A single tryptophan sat at the heart of this site on a DUF433 domain-containing protein from Gloeobacterales, ringed by side chains from both halves of an antibody Fv. Every structure and outcome here was computed, and none came from a measurement.

Target: MTNGRTPTAYRHIELTEDGQAILADSQIKVKQLAAEHTAWGSGPEALVGAHHPLTLAQILSALAYYYDHKEQLDSEIQSDQERTDQQRALQQQQPSPALEKLRALKAAQSIGQTEL

Starting Fv: VH: QVQLTESGPGLVAPSQSLSITCTVSGFSLNKYVLHWVRQPPGKGLEWLVVINRLGITRYNSALKSRLSISKDNSKSQVFLKMNSLQTDDTAMYYCARDLEMEYWGQGTTLTVSS VL: DIELTQSPATLSVTPGDSVSLSCRASQSISGALHWYQQKSHESPRLLIKYGSESVSGIPSRFSGSGSGTDFTLSINSVETEDFGMYFCQQGQKLVATFGGGTKLEIK

In silico complex, binder last:
């Protein structure tokens, strides 16, 4: 029973219901390995070392899938990075309740010159 | 030919800040990963920091509060900055390329002394 | 953090001997283990990468073995140019740690 998974022509690589390529046994996304590979120059041996207990065969299959779908996966990786950056920026616009309380306490004290 | 060359002030007083530069040639900085590694006199190697192709960094956790790394791809330079220098920061400072550190500069000596 | 313990701290040999240098990790690592040579007044030189992978331009008398927590650098028939310091380094999770080093010296 595949839980809505679709096999691919690549050993170890399956597609989720929403079309995401994953390593079947670990559920690690191919685009996660691809992002590391492109950003760090990590070859197959480096990726095996970083992702215990993945095997060299699993890593090589994921990279083969990546290079055959490079334009799509690079676009997804960039879109994910842009979405994460936007979410981080929105969170910075809403300071925590603790920070608001600290600012209120400082405002209640005399404001003088400081050389901090 | 791949070359890495470190340069810095040589001698600095305690409590001051340091900036050391790694100037590279024979490759584009935006295509490779660079490290800083130091070696106190007569002692072993201590890894400090790495910057990847996209500018993402990883730091030696014991030193992270005092270190920063940046690069300028147009000048082919990587910069190490270190604050609050102490005498035990005296060392040879190396830059190195690749995750496996296959290419190294010749190093630059920093002495922290009154 | 992963600690690397190199042993012995100093190894005294006669040229022509074959030797093994040990690097033990405090936790299992999955092969991001590299070996470097450093001669007096020189920069480190990569000898072996990923436990046992050869590096271009390195003499075949150098070889690496081991996995998990125990790694070995072997030098078959030590030459006079081989004397110096040897360091292991792990790169798991994109950070790095060096071992304390083994000094290889002439007996």
């Amino acid at each position: 029973m595949t839980n809505g998974r679709t096999p691919t022509a690549y050993r170890h690589i399956e597609l989720t219901e929403d079309g995401q390529a994953i390593l079947a046994d670990s559920q690690i996304k191919v685009k996660q390995l691809a992002a590391e590979h492109t950003a760090w120059g990590s070859g197959p041996e480096a990726l095996v070392g970083a992702h215990h207990p993945l095997t060299l065969a699993q890593i090589l299959s994921a990279l083969a899938y990546y290079y055959d779908h490079k334009e799509q996966l690079d676009s997804e990786i960039q879109s994910d990075q842009e979405r994460t950056d936007q979410q981080r920026a929105l969170q910075q616009q809403q300071p925590s309740p603790a920070l608001e309380k600290l600012r209120a306490l400082k405002a209640a004290q005399s404001i003088g010159q400081t050389e901090l | 030919q791949v070359q890495l060359t470190e340069s810095g002030p040589g001698l600095v007083a305690p409590s001051q800040s340091l900036s050391i530069t790694c100037t590279v040639s024979g490759f584009s900085l935006n295509k490779y990963v660079l490290h800083w590694v130091r070696q106190p006199p007569g002692k072993g190697l201590e890894w400090l920091v790495v910057i990847n192709r996209l500018g993402i960094t990883r730091y030696n956790s014991a030193l992270k509060s005092r270190l920063s790394i940046s690069k300028d791809n147009s000048k082919s330079q990587v910069f190490l900055k270190m604050n609050s220098l102490q005498t035990d920061d005296t060392a040879m400072y190396y830059c190195a390329r690749d995750l496996e550190m296959e290419y190294w500069g010749q190093g630059t000596t920093l002495t922290v002394s009154s | 953090d992963i600690e690397l313990t190199q042993s012995p701290a100093t190894l005294s040999v006669t040229p022509g001997d074959s030797v093994s240098l040990s690097c033990r990790a405090s936790q299992s690592i999955s092969g991001a283990l590299h070996w470097y040579q450093q001669k007096s007044h020189e920069s480190p030189r990569l000898l072996i990468k990923y436990g046992s992978e050869s590096v271009s331009g390195i003499p075949s008398r150098f070889s690496g073995s081991g996995s998990g927590t125990d790694f070995t650098l072997s030098i078959n028939s030590v030459e006079t140019e081989d004397f110096g310091m040897y360091f292991c380094q792990q790169g798991q999770k994109l950070v790095a740690t060096f071992g304390g080093g083994t000094k290889l010296e002439i007996k």

HC and LC mark the binder's heavy and light chains, each numbered sequentially rather than by an antibody scheme. At the start, target W40 lay against HC V33, V50, N52, I56, R58 and L99, and LC L94. CDR-H2 also met target T38 and A39, while the light chain reached the helical residues E45, A46 and G49 of the target.

## Design 1: HC R53N/L54I/L99M

In CDR-H2, HC R53 hydrogen-bonded to the backbone of target T38 and A39, and HC L54 rested on A39. HC L99, in CDR-H3, touched target W40 and S42. In the prediction, R53N/L54I/L99M seemed to diminish affinity, so the starting design stayed. No reliable bound arrangement emerged, and the loss could not be assigned to any one swap.

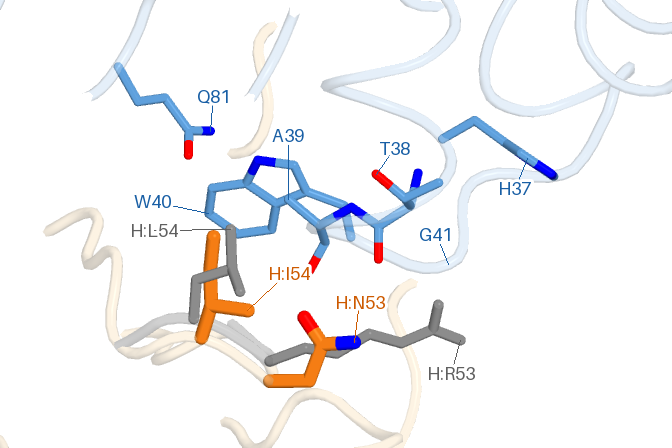
HC R53N and L54I laid onto the earlier pose near target T38, A39 and W40, with old side chains gray, new ones orange and target residues blue. These views use one predicted model apiece and draw its polar contacts as dashes; the text counts only contacts that most of the models share.

## Design 2: HC L99N

Here only the leucine against target W40 and S42 changed, becoming a polar amide of similar size. With HC L99N included, the binder was expected to underperform the starting design, and the swap was dropped. The complex could not be modelled with confidence, but asparagine was probably a poor substitute for a hydrocarbon beside the indole ring.

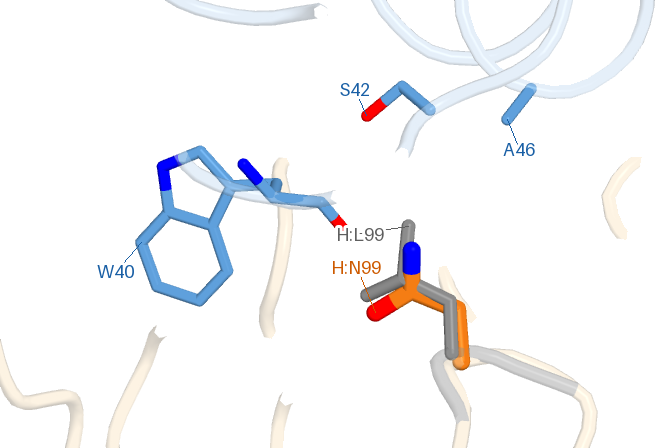
HC L99N laid onto the earlier pose, with target W40, S42 and A46.

## Design 3: LC L94F

LC L94, in CDR-L3, leaned on target W40. The prediction placed L94F above the starting design, and it was carried forward. The phenylalanine kept the contact with W40 and also reached target E36, suggesting that its broad ring covered surface the leucine had left open.

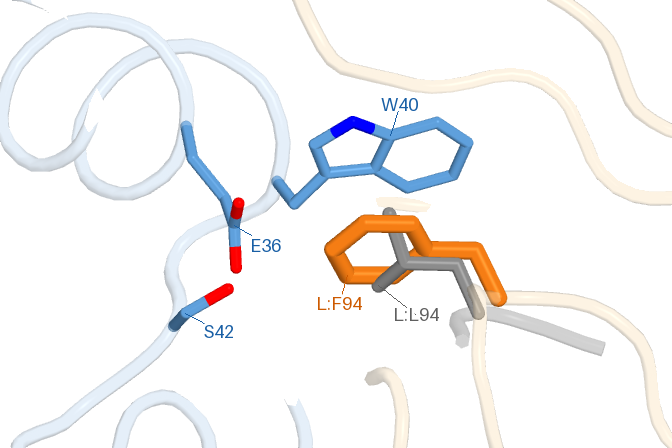
LC L94F with target E36, W40 and S42.

## Design 4: LC F94S

That phenylalanine, spanning target E36 and W40, was next cut down to serine. Once LC F94S was in place, the binder was predicted to hold the target more loosely than the best design so far, so F94 stayed. Serine still touched W40 but lost E36. Taken with leucine, this suggested that the position rewarded a large nonpolar surface able to reach both.

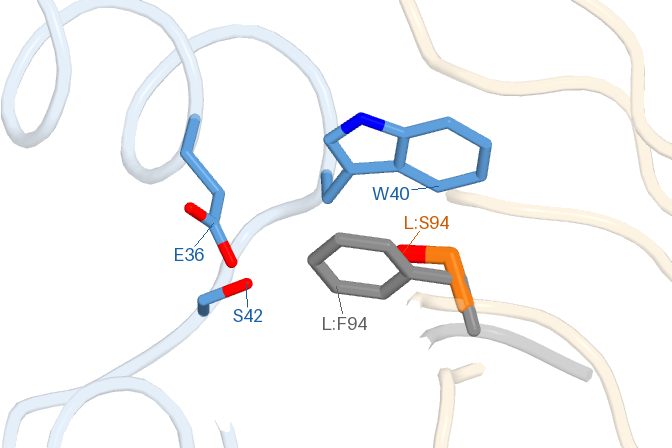
LC F94S with target E36, W40 and S42.

## Design 5: HC L34V with LC S30K/A32L

LC S30, in CDR-L1, had begun beside target G49 and now lay against target H52. Neither LC A32 nor HC L34, in CDR-H1, made a lasting target contact. The binder carrying all three swaps outperformed the best design so far in predicted binding, and all were kept.

The pose shifted, and LC L32 settled onto target G49 and A50. LC K30 only grazed those residues, and HC V34 stayed out of contact. Glycine and alanine leave a flat patch on a helix that a leucine can cover, which made A32L a plausible contributor, though no design isolated it.

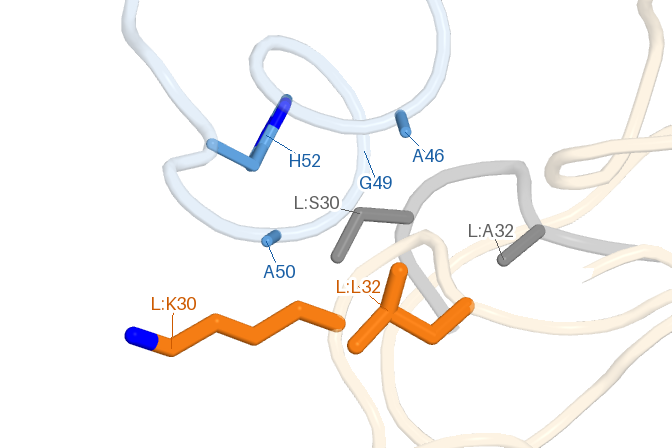
LC S30K and A32L with target A46, G49, A50 and H52.

## Design 6: LC E53L

LC E53, in CDR-L2, lay against target E45, one glutamate beside another. Computed binding after E53L was stronger, making this the best design so far. The leucine still touched E45, and the framework residue LC K49 gained a salt bridge to it. Removing the binder's carboxylate probably relieved repulsion and left the lysine freer to pair with the target.

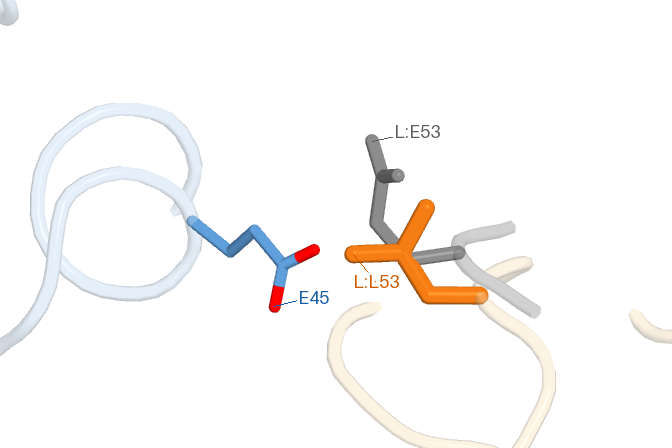
LC E53L with target E45.

## Design 7: HC L99F

This swap put an aromatic ring where leucine met target W40 and S42. HC L99F seemed to lower modelled affinity relative to the best design so far and was not kept. The pose moved, and the phenylalanine lay on target A46 instead of either former partner. Since asparagine had also lost ground, the position appeared to need both leucine's size and its nonpolar character.

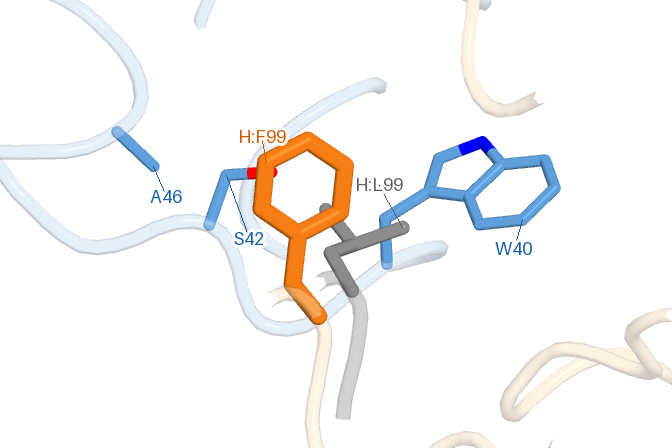
HC L99F with target W40, S42 and A46.

## Design 8: HC R53L

By now HC R53 hydrogen-bonded to the backbone of target H37 and T38, lay against T38 and A39, and made a main-chain bond with A39. With R53L included, the binder was predicted to track the best design so far closely, and arginine was retained.

In a shifted pose, leucine kept the main-chain bond, gave up the others, and touched target A39, W40 and G41. The new packing may have paid for the lost hydrogen bonds.

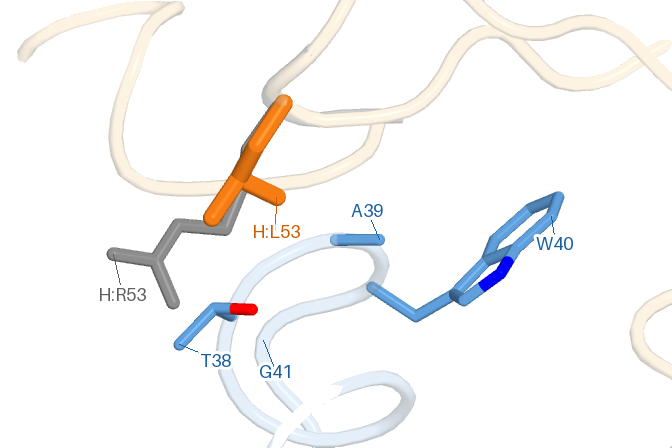
HC R53L with target T38, A39, W40 and G41, the old binder laid onto the new pose.

## Design 9: LC G31L

LC G31, in CDR-L1, shared a backbone hydrogen bond with target G49. The calculation put G31L level with the best design so far, so glycine stayed. The bond survived, the leucine touched target G49 and H52, and LC K30 gained a hydrogen bond to the H52 backbone. Why these additions brought no benefit was not evident from the contacts.

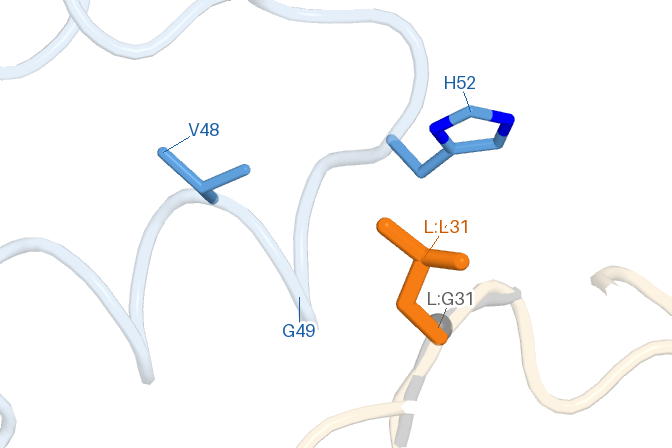
LC G31L with target V48, G49 and H52, the old binder laid onto the new pose.

## Design 10: LC I29V/G31L/Q92L

The glycine bonded to target G49 was swapped again, along with LC I29 in CDR-L1 and LC Q92 in CDR-L3, neither in steady contact with the target. Once I29V/G31L/Q92L was introduced, the binder was expected to bind as before, and none of the swaps was kept. LC L31 again held the backbone bond and touched target G49 and H52. The other two remained out of contact, consistent with their adding little.

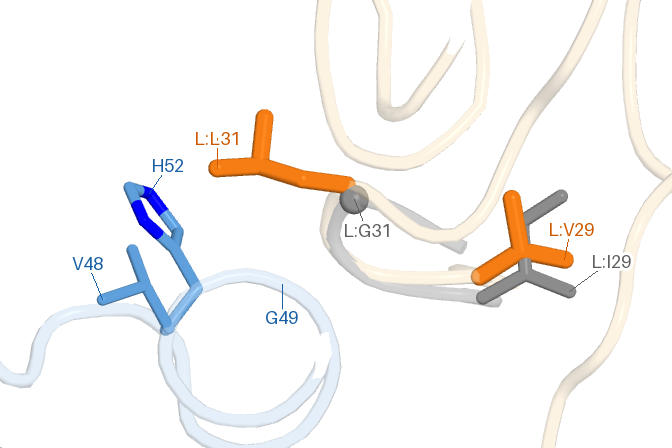
LC I29V and G31L with target V48, G49 and H52.

## Design 11: HC D98A

HC D98 adjoined HC L99 in CDR-H3 but had no regular partner on the target. The binder carrying D98A matched the best design so far in modelled binding, and aspartate stayed. Alanine found no partner either, so the charge apparently mattered little to the interface.

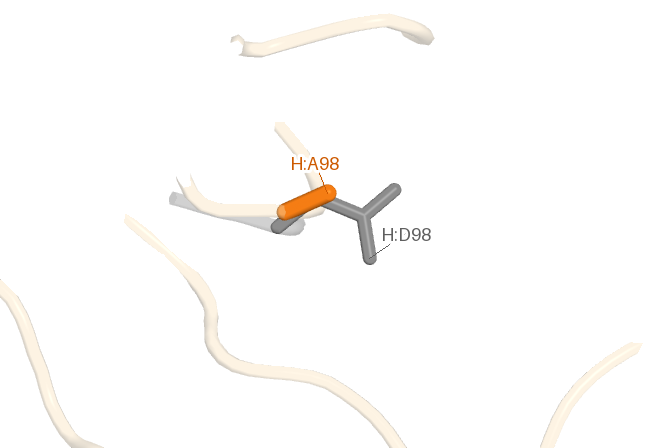
HC D98A, with no target residue near enough to draw.

## Design 12: HC R58K

HC R58, in CDR-H2, flanked target W40. Predicted binding after R58K was about the same, and the swap was left behind. Lysine also lay against W40, presumably because either long, positively charged side chain could sit comfortably along an indole.

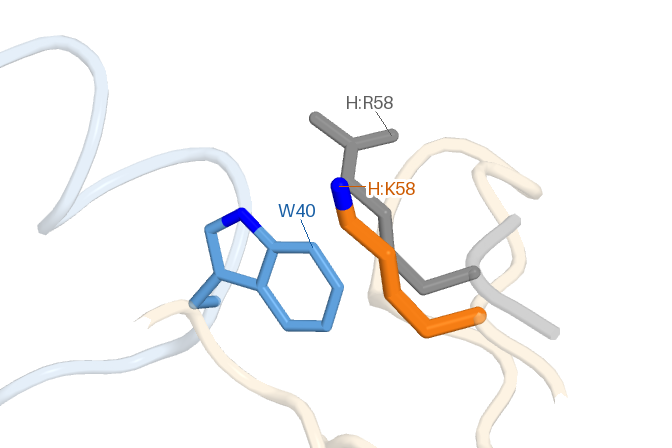
HC R58K with target W40.

## Design 13: HC E102D

HC E102, further along CDR-H3, made no persistent contact with the target. E102D seemed to leave computed affinity intact, and the best design so far was unchanged. The shorter acid likewise stayed clear of the target, which probably explained the indifference.

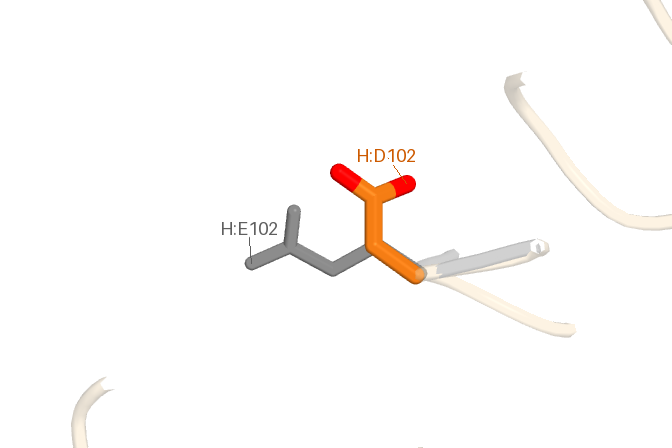
HC E102D, with no target residue close enough to show.

## Design 14: HC N52T/R58W with LC K30H

HC N52 hydrogen-bonded to the backbone of target A39 and touched both A39 and W40. HC R58 bordered target W40, and LC K30 now rested on target H52. With these swaps included, the binder was predicted to fall far below the best design so far, and they were discarded.

No trustworthy pose was obtained. Threonine may have missed the backbone bond, or the new tryptophan may have crowded target W40, but neither effect could be separated from the other or from LC K30H.

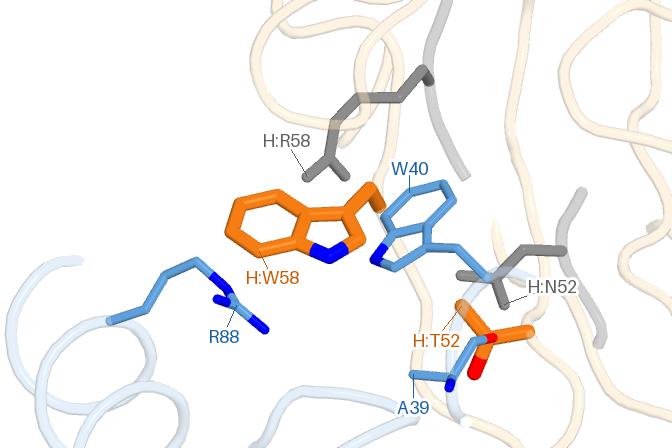
HC N52T and R58W with target A39, W40 and R88.

## Design 15: HC V50L

HC V50, at the base of CDR-H2, was another neighbor of target W40. The prediction placed V50L below the best design so far, so valine stayed. Leucine still touched W40, and the contacts alone did not explain the loss. The longer side chain may have fitted less well in a snug space.

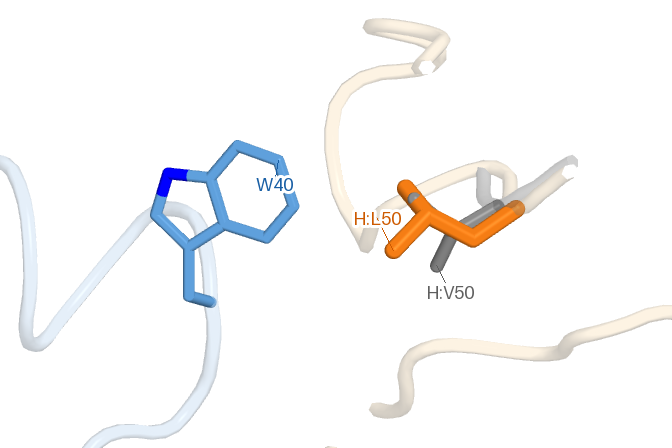
HC V50L with target W40.

## The best design and what the target wanted

Design 6 was the best overall, with predicted binding far better than at the start. It carried HC L34V and LC S30K/A32L/E53L/L94F, and its interface was modelled with confidence.

Final Fv: VH: QVQLTESGPGLVAPSQSLSITCTVSGFSLNKYVVHWVRQPPGKGLEWLVVINRLGITRYNSALKSRLSISKDNSKSQVFLKMNSLQTDDTAMYYCARDLEMEYWGQGTTLTVSS VL: DIELTQSPATLSVTPGDSVSLSCRASQSIKGLLHWYQQKSHESPRLLIKYGSLSVSGIPSRFSGSGSGTDFTLSINSVETEDFGMYFCQQGQKFVATFGGGTKLEIK

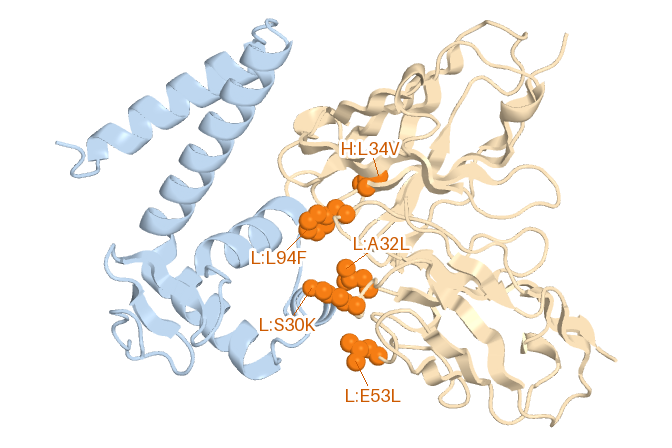
The whole final complex, with the target pale blue, the binder pale orange and side chains that differ from the start as orange spheres.

The predictions favored a close-fitting pocket for target W40: a small valine at HC 50, leucine at HC 99, arginine or lysine at HC 58, and a phenylalanine at LC 94 that also reached target E36. Beside it, HC N52 and R53 held the target backbone around A39, although leucine served about as well at HC 53.

Opposite target E45, they favored an uncharged leucine at LC 53, with LC K49 supplying a salt bridge. LC L32 over target G49 and A50 belonged to a favored combination, while extra bulk at LC 31 and the swaps at HC 98 and 102 brought nothing. They argued against an acid facing target E45, a small polar residue at LC 94, asparagine or phenylalanine at HC 99, leucine at HC 50, and both combinations that altered two CDR-H2 contacts at once.